Designing a minibinder against a cyanobacterial DUF433 protein

The surface this binder covers on its target, a DUF433 domain-containing protein from Cyanobacteriota, has two parts. One is a helical stretch where leucines lie among positively charged side chains. The other is a patch of strand and loop with mixed charges. The 82-residue binder meets them with two helices.

Target: MSLMSAPAKFHATSPPLRWDEAGGIRIGSSRVTLDSLLATYHNGSTPEEIAIQYPVLHLEDIYSAIAYYLNHRQEIDNYLEQRNQKAQQLRQQLTQKHNLVELRQRLLTRQSQKESGQNAPSK

Starting binder: MDLKKIAEKLTGRIEEILEPYVEILEILGKELLVAIKSGDKEAAKELRKAMFSIFDDLYESISKIFKEVIKEEKKKEKKKKQ

Backbone model:
């Protein structure tokens, strides 16, 4: 097999993204999620800074994942939104099941009574 | 049975549900510290009780995930023997 002095074609590179067994997207062979990578990117980290934060990731995989996102924004944003909606639903269910709204209201009422100069209970 | 793939399935599903639990516990924990610093023993008692209730819920959710994954793997083994 002989190679030309320069490449005859530019080959497409598959993004380093895989579905895990729980429906999340992970980077390469690592356990780092696309969700975490993109959150760090959106907070203003460069790919080089991300590589410092996630040393298991190769820099080329970080760049390739971000490039894939930038070229497929709607698809990936929909994926992230669906995962966020699942997290929000669970949070709402836990808040309701454990009566956390009522707890918050009782605590605020106790704080308001203290601020009005009410006598504290003994002990 | 591929134990590595099963472990990845378990940890992945657990990871998916952890964020809402952690967020709630963080809020309750911050409120508990405020109650402790202000000497409000009754608020602190209520907040500790709520936090333990959330931990119990998480334990049950993780137990459910284990049962589901094991059930799925038994179906796969039964299928392969046929």
């Amino acid at each position: 097999m002989s190679l030309m002095s320069a490449p005859a074609k530019f080959h497409a590179t598959s993004p380093p993204l895989r579905w895990d067994e729980a429906g999340g997207i992970r980077i390469g062979s690592s356990r780092v999620t696309l969700d975490s990578l993109l959150a760090t990117y959106h907070n203003g980290s460069t790919p080089e800074e991300i590589a410092i934060q996630y040393p298991v990731l190769h820099l080329e995989d970080i760049y390739s994942a971000i490039a894939y996102y930038l070229n497929h924004r709607q698809e990936i944003d929909n994926y992230l939104e669906q995962r966020n909606q699942k997290a929000q639903q669970l949070r709402q269910q836990l808040t309701q099941k454990h009566n956390l709204v009522e707890l918050r209201q009782r605590l605020l009422t106790r704080q308001s009574q203290k601020e009005s100069g009410q006598n504290a209970p003994s002990k | 049975m591929d134990l590595k793939k099963i472990a990845e399935k378990l940890t992945g599903r657990i990871e998916e549900i952890l964020e809402p639990y952690v967020e709630i516990l963080e809020i309750l924990g911050k409120e508990l510290l405020v109650a402790i610093k202000s000497g409000d023993k009754e608020a602190a008692k209520e907040l500790r009780k709520a936090m333990f209730s959330i931990f119990d819920d998480l334990y049950e959710s993780i137990s459910k995930i284990f049962k589901e994954v094991i059930k799925e793997e038994k179906k796969k083994e039964k299928k392969k023997k046929q």

All structures and binding changes here are computed, and none is measured in the lab. Each variant is built from and compared with the parent, the best design up to that point.

1. Binder Ile54, in helix 2, rests against target His98. Say we make I54M: gain, loss, or no real change in binding? Prediction: no real change. Methionine also reaches target Leu94, while binder Tyr21 loses touch with target Leu90. Either hydrophobic side chain seems to serve, and the parent stays.

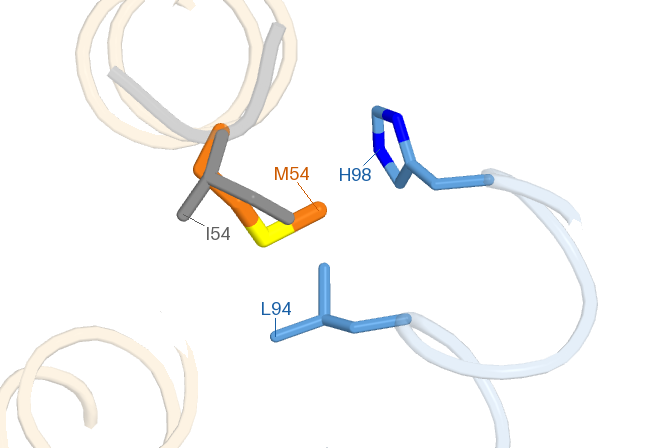
I54M beside target Leu94 and His98, with the old side chain gray, the new one orange and target residues blue. Each close-up shows one of several predicted models, with close polar atoms joined by dashes; only those that persist from model to model count as bonds in the text.

2. Binder Tyr21, in helix 1, lies against target Leu90 and Leu94. Compare Y21I with the parent: which binds more tightly? Prediction: the parent. Isoleucine keeps only Leu94, and binder Ile24 slips off target Leu100. A short, branched side chain probably fills this space less well than a ring.

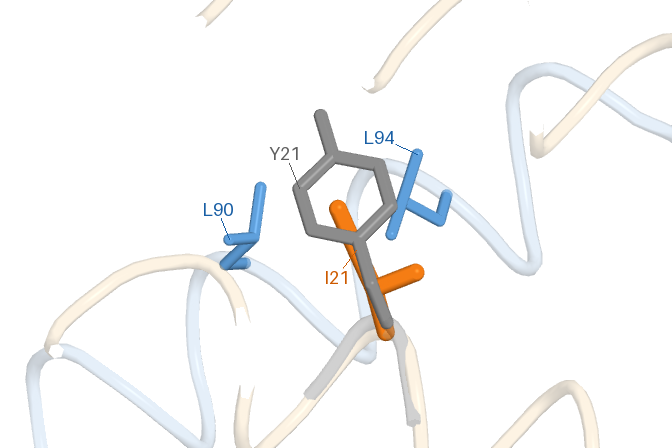
Y21I with target Leu90 and Leu94.

3. Binder Arg13, in helix 1, only grazes Ala22 in the target's loop. Does R13Y undermine the parent's binding? Prediction: no, it builds on it. Tyrosine settles against Ala22, though binder Thr11 loses its hydrogen bond to target Arg31. A ring likely covers the small, nonpolar alanine better than a flexible, charged chain does. This variant becomes the parent.

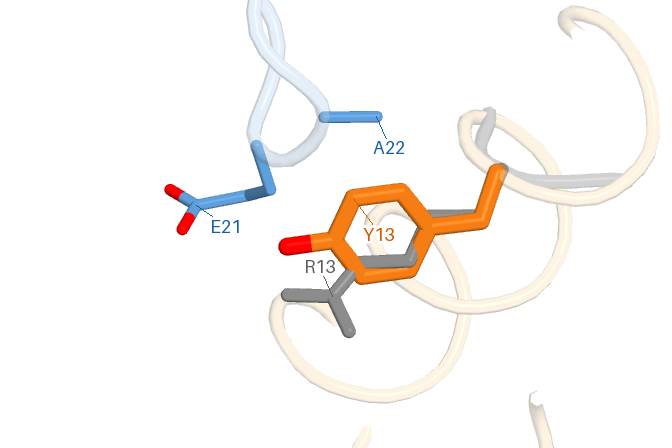
R13Y with target Glu21 and Ala22.

4. Binder Asp57, in helix 2, touches target Leu94 and His98, hydrogen-bonds to that histidine and forms a salt bridge with target Lys97. Is D57W a gain, a loss, or neither? Prediction: a large loss. The variant cannot be placed reliably on the target. Tryptophan gives up the charge pairing and may be too bulky as well.

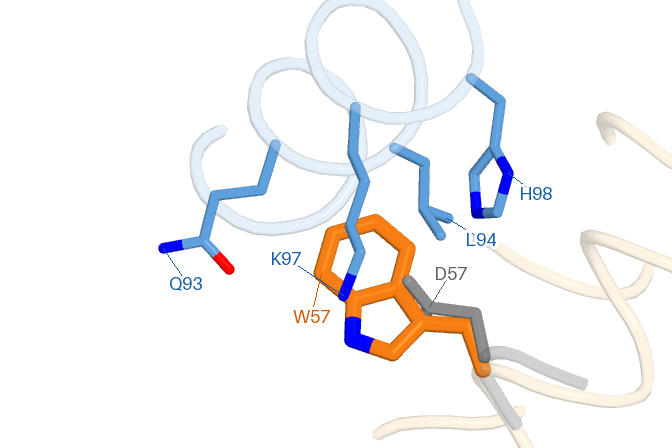
D57W with target Gln93, Leu94, Lys97 and His98.

5. In binder helix 1, Lys9 leans on target Glu21, and Ala35 has no consistent partner. Which binds more tightly, the K9R/A35H variant or the parent? Prediction: neither; they look equivalent. Arginine preserves the charge and the Glu21 contact, and histidine just brushes target Leu107. A salt bridge between binder Asp40 and target Arg110 brings no evident benefit. The parent stays.

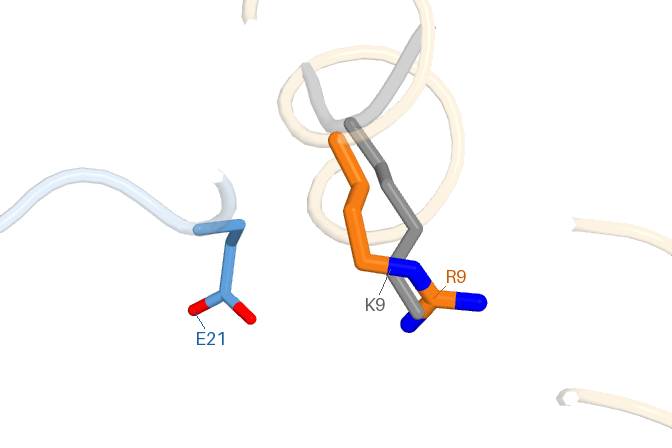
K9R with target Glu21.

6. Binder Glu16, in helix 1, pairs with target Lys86. Does E16D weaken the parent's hold? Prediction: no, it keeps pace. The shorter acid pairs with target Arg83 instead, apparently an even trade, so Glu16 stays.

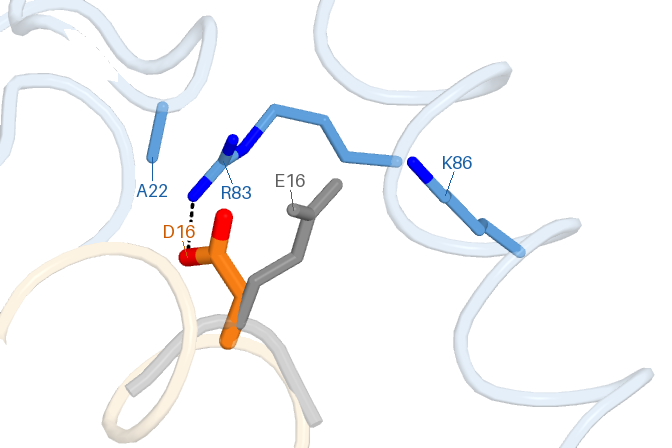
E16D with target Ala22, Arg83 and Lys86.

7. Say we make Y21L, replacing the binder ring that lies on target Leu90 and Leu94. Gain, loss, or no real change? Prediction: a large loss, with no trustworthy binding arrangement. Together with Y21I, this suggests that being hydrophobic is not enough here, and that tyrosine's size or flat shape matters.

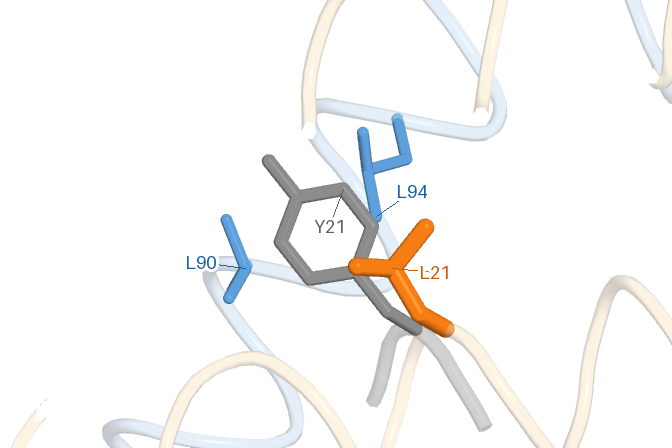
Y21L with target Leu90 and Leu94.

8. Binder Pro20, in helix 1, nestles against target Ala87, Leu90 and Arg91, while Ala50, in helix 2, skims target Leu100 and Leu103. Does P20M/A50I or the parent bind more tightly? Prediction: the parent, by a wide margin. The variant finds no dependable position. Either larger side chain could crowd the interface, and removing proline could reshape the helix, but these causes cannot be separated.

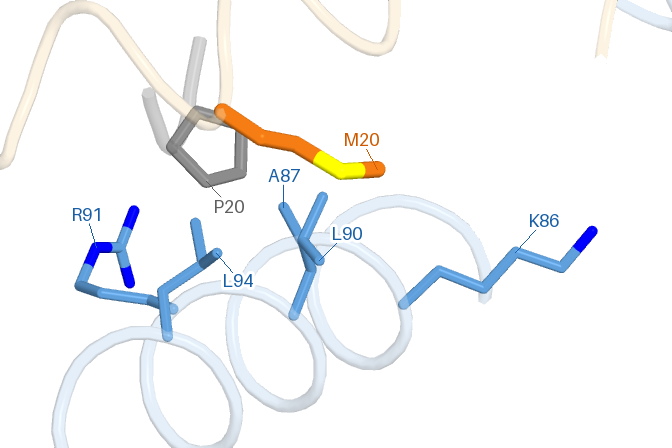
P20M, with the variant overlaid on the parent's pose, near target Lys86, Ala87, Leu90, Arg91 and Leu94.

9. In binder helix 1, Glu23 forms a salt bridge with target Arg91, and Lys37 makes no lasting contact. Does E23Y/K37F undermine binding? Prediction: no, it holds level. Tyrosine lies against Arg91, and binder Glu19 takes over the salt bridge, which may compensate. Phe37 finds no partner, and the parent stays.

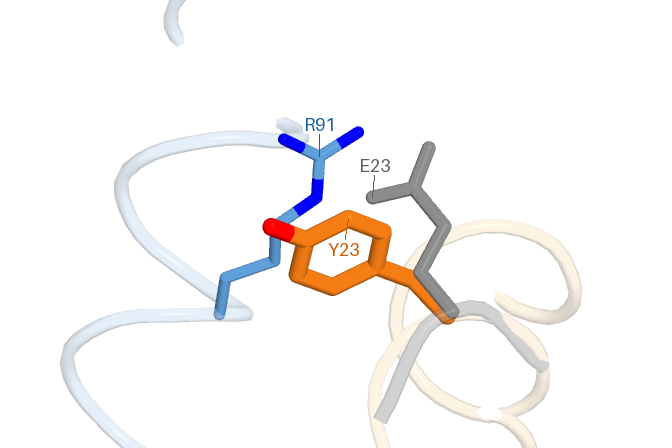
E23Y with target Arg91.

10. In binder helix 2, Glu46 touches target Leu103 and pairs with target Arg106 and Arg110, while Leu47 rests on target Leu107. Is E46K/L47K a gain, a loss, or neither? Prediction: a large loss, leaving the binder's placement uncertain. One lysine would face arginines and the other would replace a hydrophobic contact, so either could be responsible.

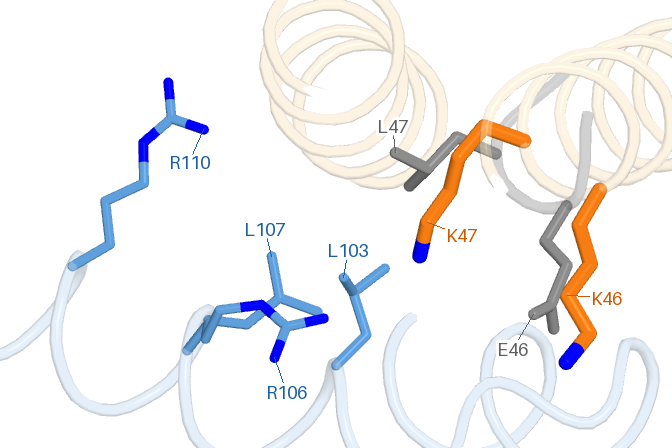
E46K and L47K with target Leu103, Arg106, Leu107 and Arg110.

11. Binder Gly12, in helix 1, is only just within reach of target Ala22 and Arg26. Which binds more tightly, G12D or the parent? Prediction: the G12D variant. Aspartate forms a salt bridge with target Arg31, meets target Asp20 and Glu21, and hydrogen-bonds to the Glu21 backbone, as binder Tyr13 now does too. These gains seem to outweigh the like charge of Asp20 and the contacts lost by binder Lys5 and Glu8. The mutation carries forward.

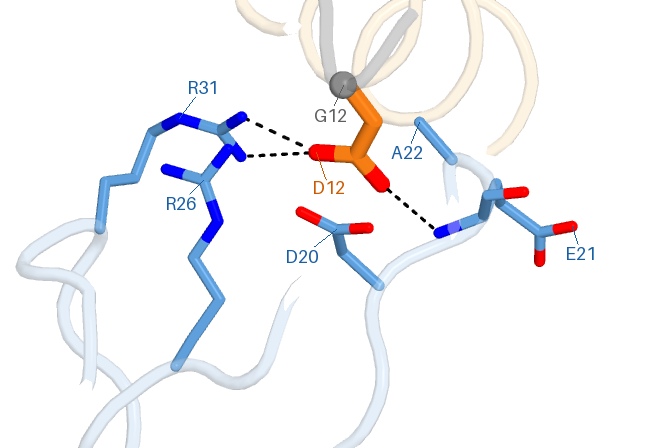
G12D with target Asp20, Glu21, Ala22, Arg26 and Arg31.

12. In binder helix 1, Thr11 touches target Arg31, and Tyr13 covers target Glu21 and Ala22, with a hydrogen bond to the Glu21 backbone. Does T11L/Y13F undermine this arrangement? Prediction: no, it improves on it. Leucine lies against Arg31, and phenylalanine keeps the ring's packing without the hydrogen bond. More nonpolar contact may be the reason, though neither mutation is tested alone. Both enter the parent.

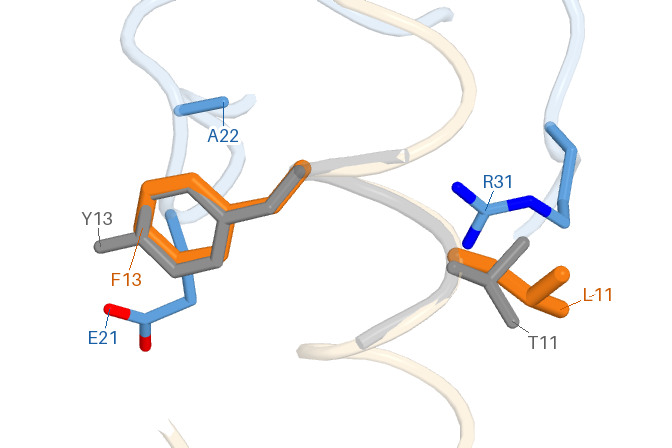
T11L and Y13F with target Glu21, Ala22 and Arg31.

13. Binder Glu31, in helix 1, pairs with target Arg104 in the starting design but has no regular partner in the current parent. Say we make E31S: gain, loss, or no real change? Prediction: no real change. Serine is equally unengaged, so the position seems to contribute little. Glu31 stays.

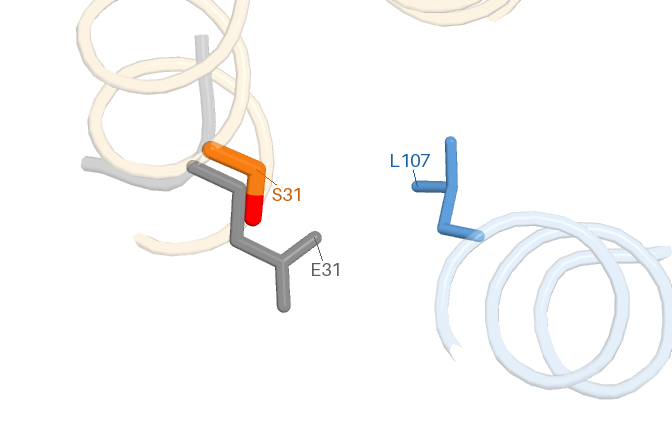
E31S with target Leu107.

14. Binder Ser38 lightly touches target Lys114, and binder Ser53, in helix 2, hydrogen-bonds to target His98. Which binds more tightly, S38A/S53D or the parent? Prediction: they look equivalent. Alanine stays marginal and aspartate only brushes His98, suggesting that the hydrogen bond is dispensable. Neither mutation is kept.

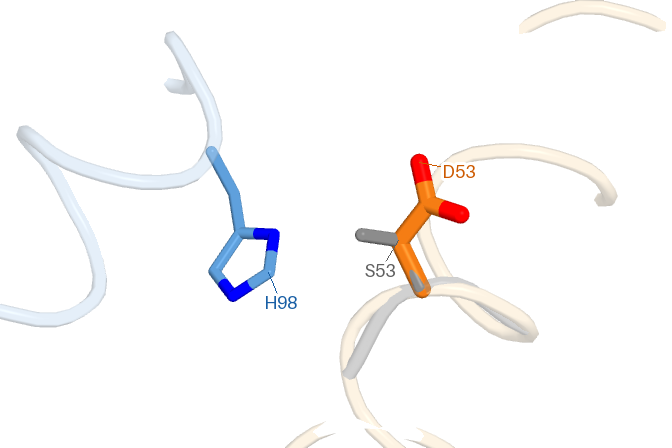
S53D with target His98.

15. In binder helix 1, Leu11 rests on target Arg31 and Glu23 pairs with target Arg91. Does L11E/E23D undermine the parent's binding? Prediction: yes, severely. Glu11 gains a salt bridge with Arg31, but Asp23 hardly reaches Arg91. Binder Asp12 also loses its packing on target Asp20 and its hydrogen bond to the target backbone, and binder Lys9 leaves target Glu21. Disruption at the loop may be the cost, though neither mutation can be singled out.

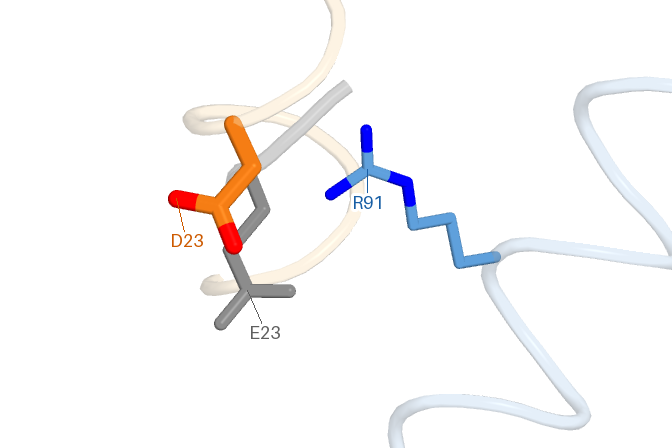
E23D with target Arg91.

16. Binder Glu16 now touches target Ala22 and pairs with target Arg83 and Lys86. Is the charge reversal E16K a gain, a loss, or neither? Prediction: no real change. Lysine keeps the Ala22 contact and forfeits the salt bridges. As with E16D, the position looks tolerant, perhaps because exposed charge pairs gain little in water. The parent stays.

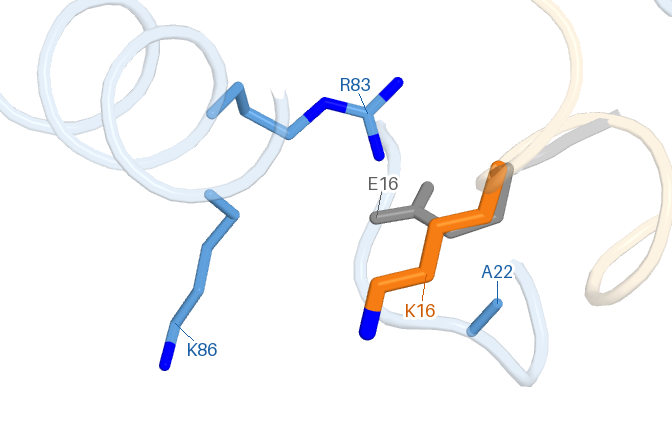
E16K with target Ala22, Arg83 and Lys86.

17. Binder Asp12 pairs with target Arg26 and Arg31, touches target Asp20 and hydrogen-bonds to the target's Glu21 backbone, while binder Ala50 skims target Leu100 and Leu103. Which binds more tightly, D12A/A50L or the parent? Prediction: the parent, by far. Ala12 retains only the Asp20 contact. Leu50 presses against target His98, Leu100 and Leu103, and binder Ser53 loses its hydrogen bond to His98. Given the G12D result, losing aspartate probably hurts, but crowding by leucine may contribute.

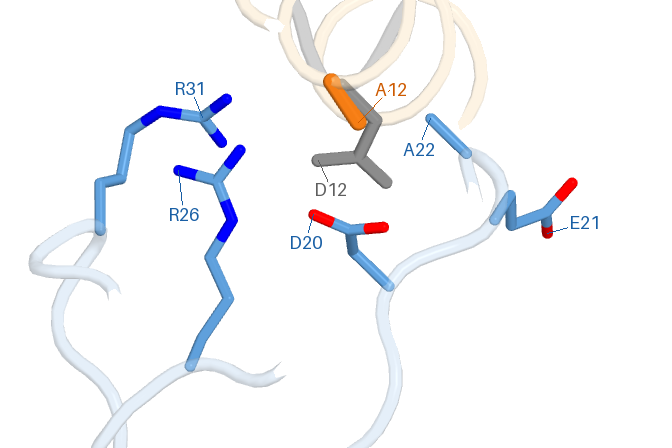
D12A with target Asp20, Glu21, Ala22, Arg26 and Arg31.

The best design overall is variant 12, which differs from the start by T11L, G12D and R13F. It has a confidently modelled interface and is predicted to bind far better than the starting binder.

Final binder: MDLKKIAEKLLDFIEEILEPYVEILEILGKELLVAIKSGDKEAAKELRKAMFSIFDDLYESISKIFKEVIKEEKKKEKKKKQ

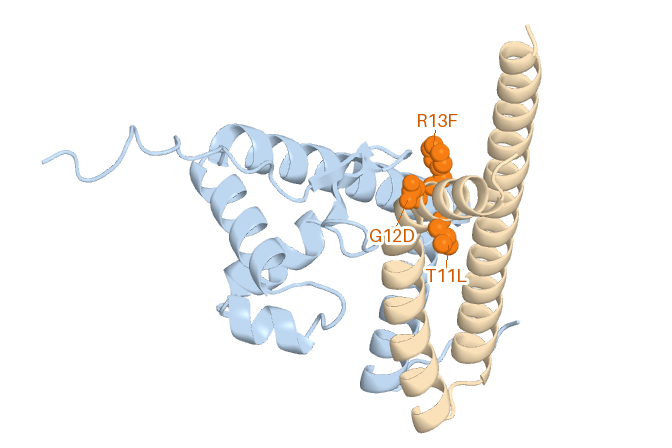
The final complex, with the target pale blue, the binder pale orange and the side chains changed from the start as orange spheres.

So what does this target want? At its strand and loop patch, the predictions favor aspartate at binder position 12, facing target Arg26 and Arg31, and an aromatic ring at 13, over target Ala22. Leucine at 11 is favored as tested together with Phe13.

Along the target's helical stretch, they favor keeping binder Tyr21 against target Leu94 and binder Asp57 beside target Lys97 and His98. Binder Pro20, Glu46 and Leu47 also look worth keeping, though they are only changed in paired mutations. Binder Ile17 and Ile24 add hydrophobic contacts whose value is untested. Binder positions 16, 31 and 54 tolerate the substitutions tried.

The predictions argue against isoleucine or leucine at binder position 21, tryptophan at 57, lysines at 46 and 47 together, and the L11E/E23D pair. Enlarging binder Ala50 also calls for caution, since both variants that do so fare much worse, each alongside another mutation.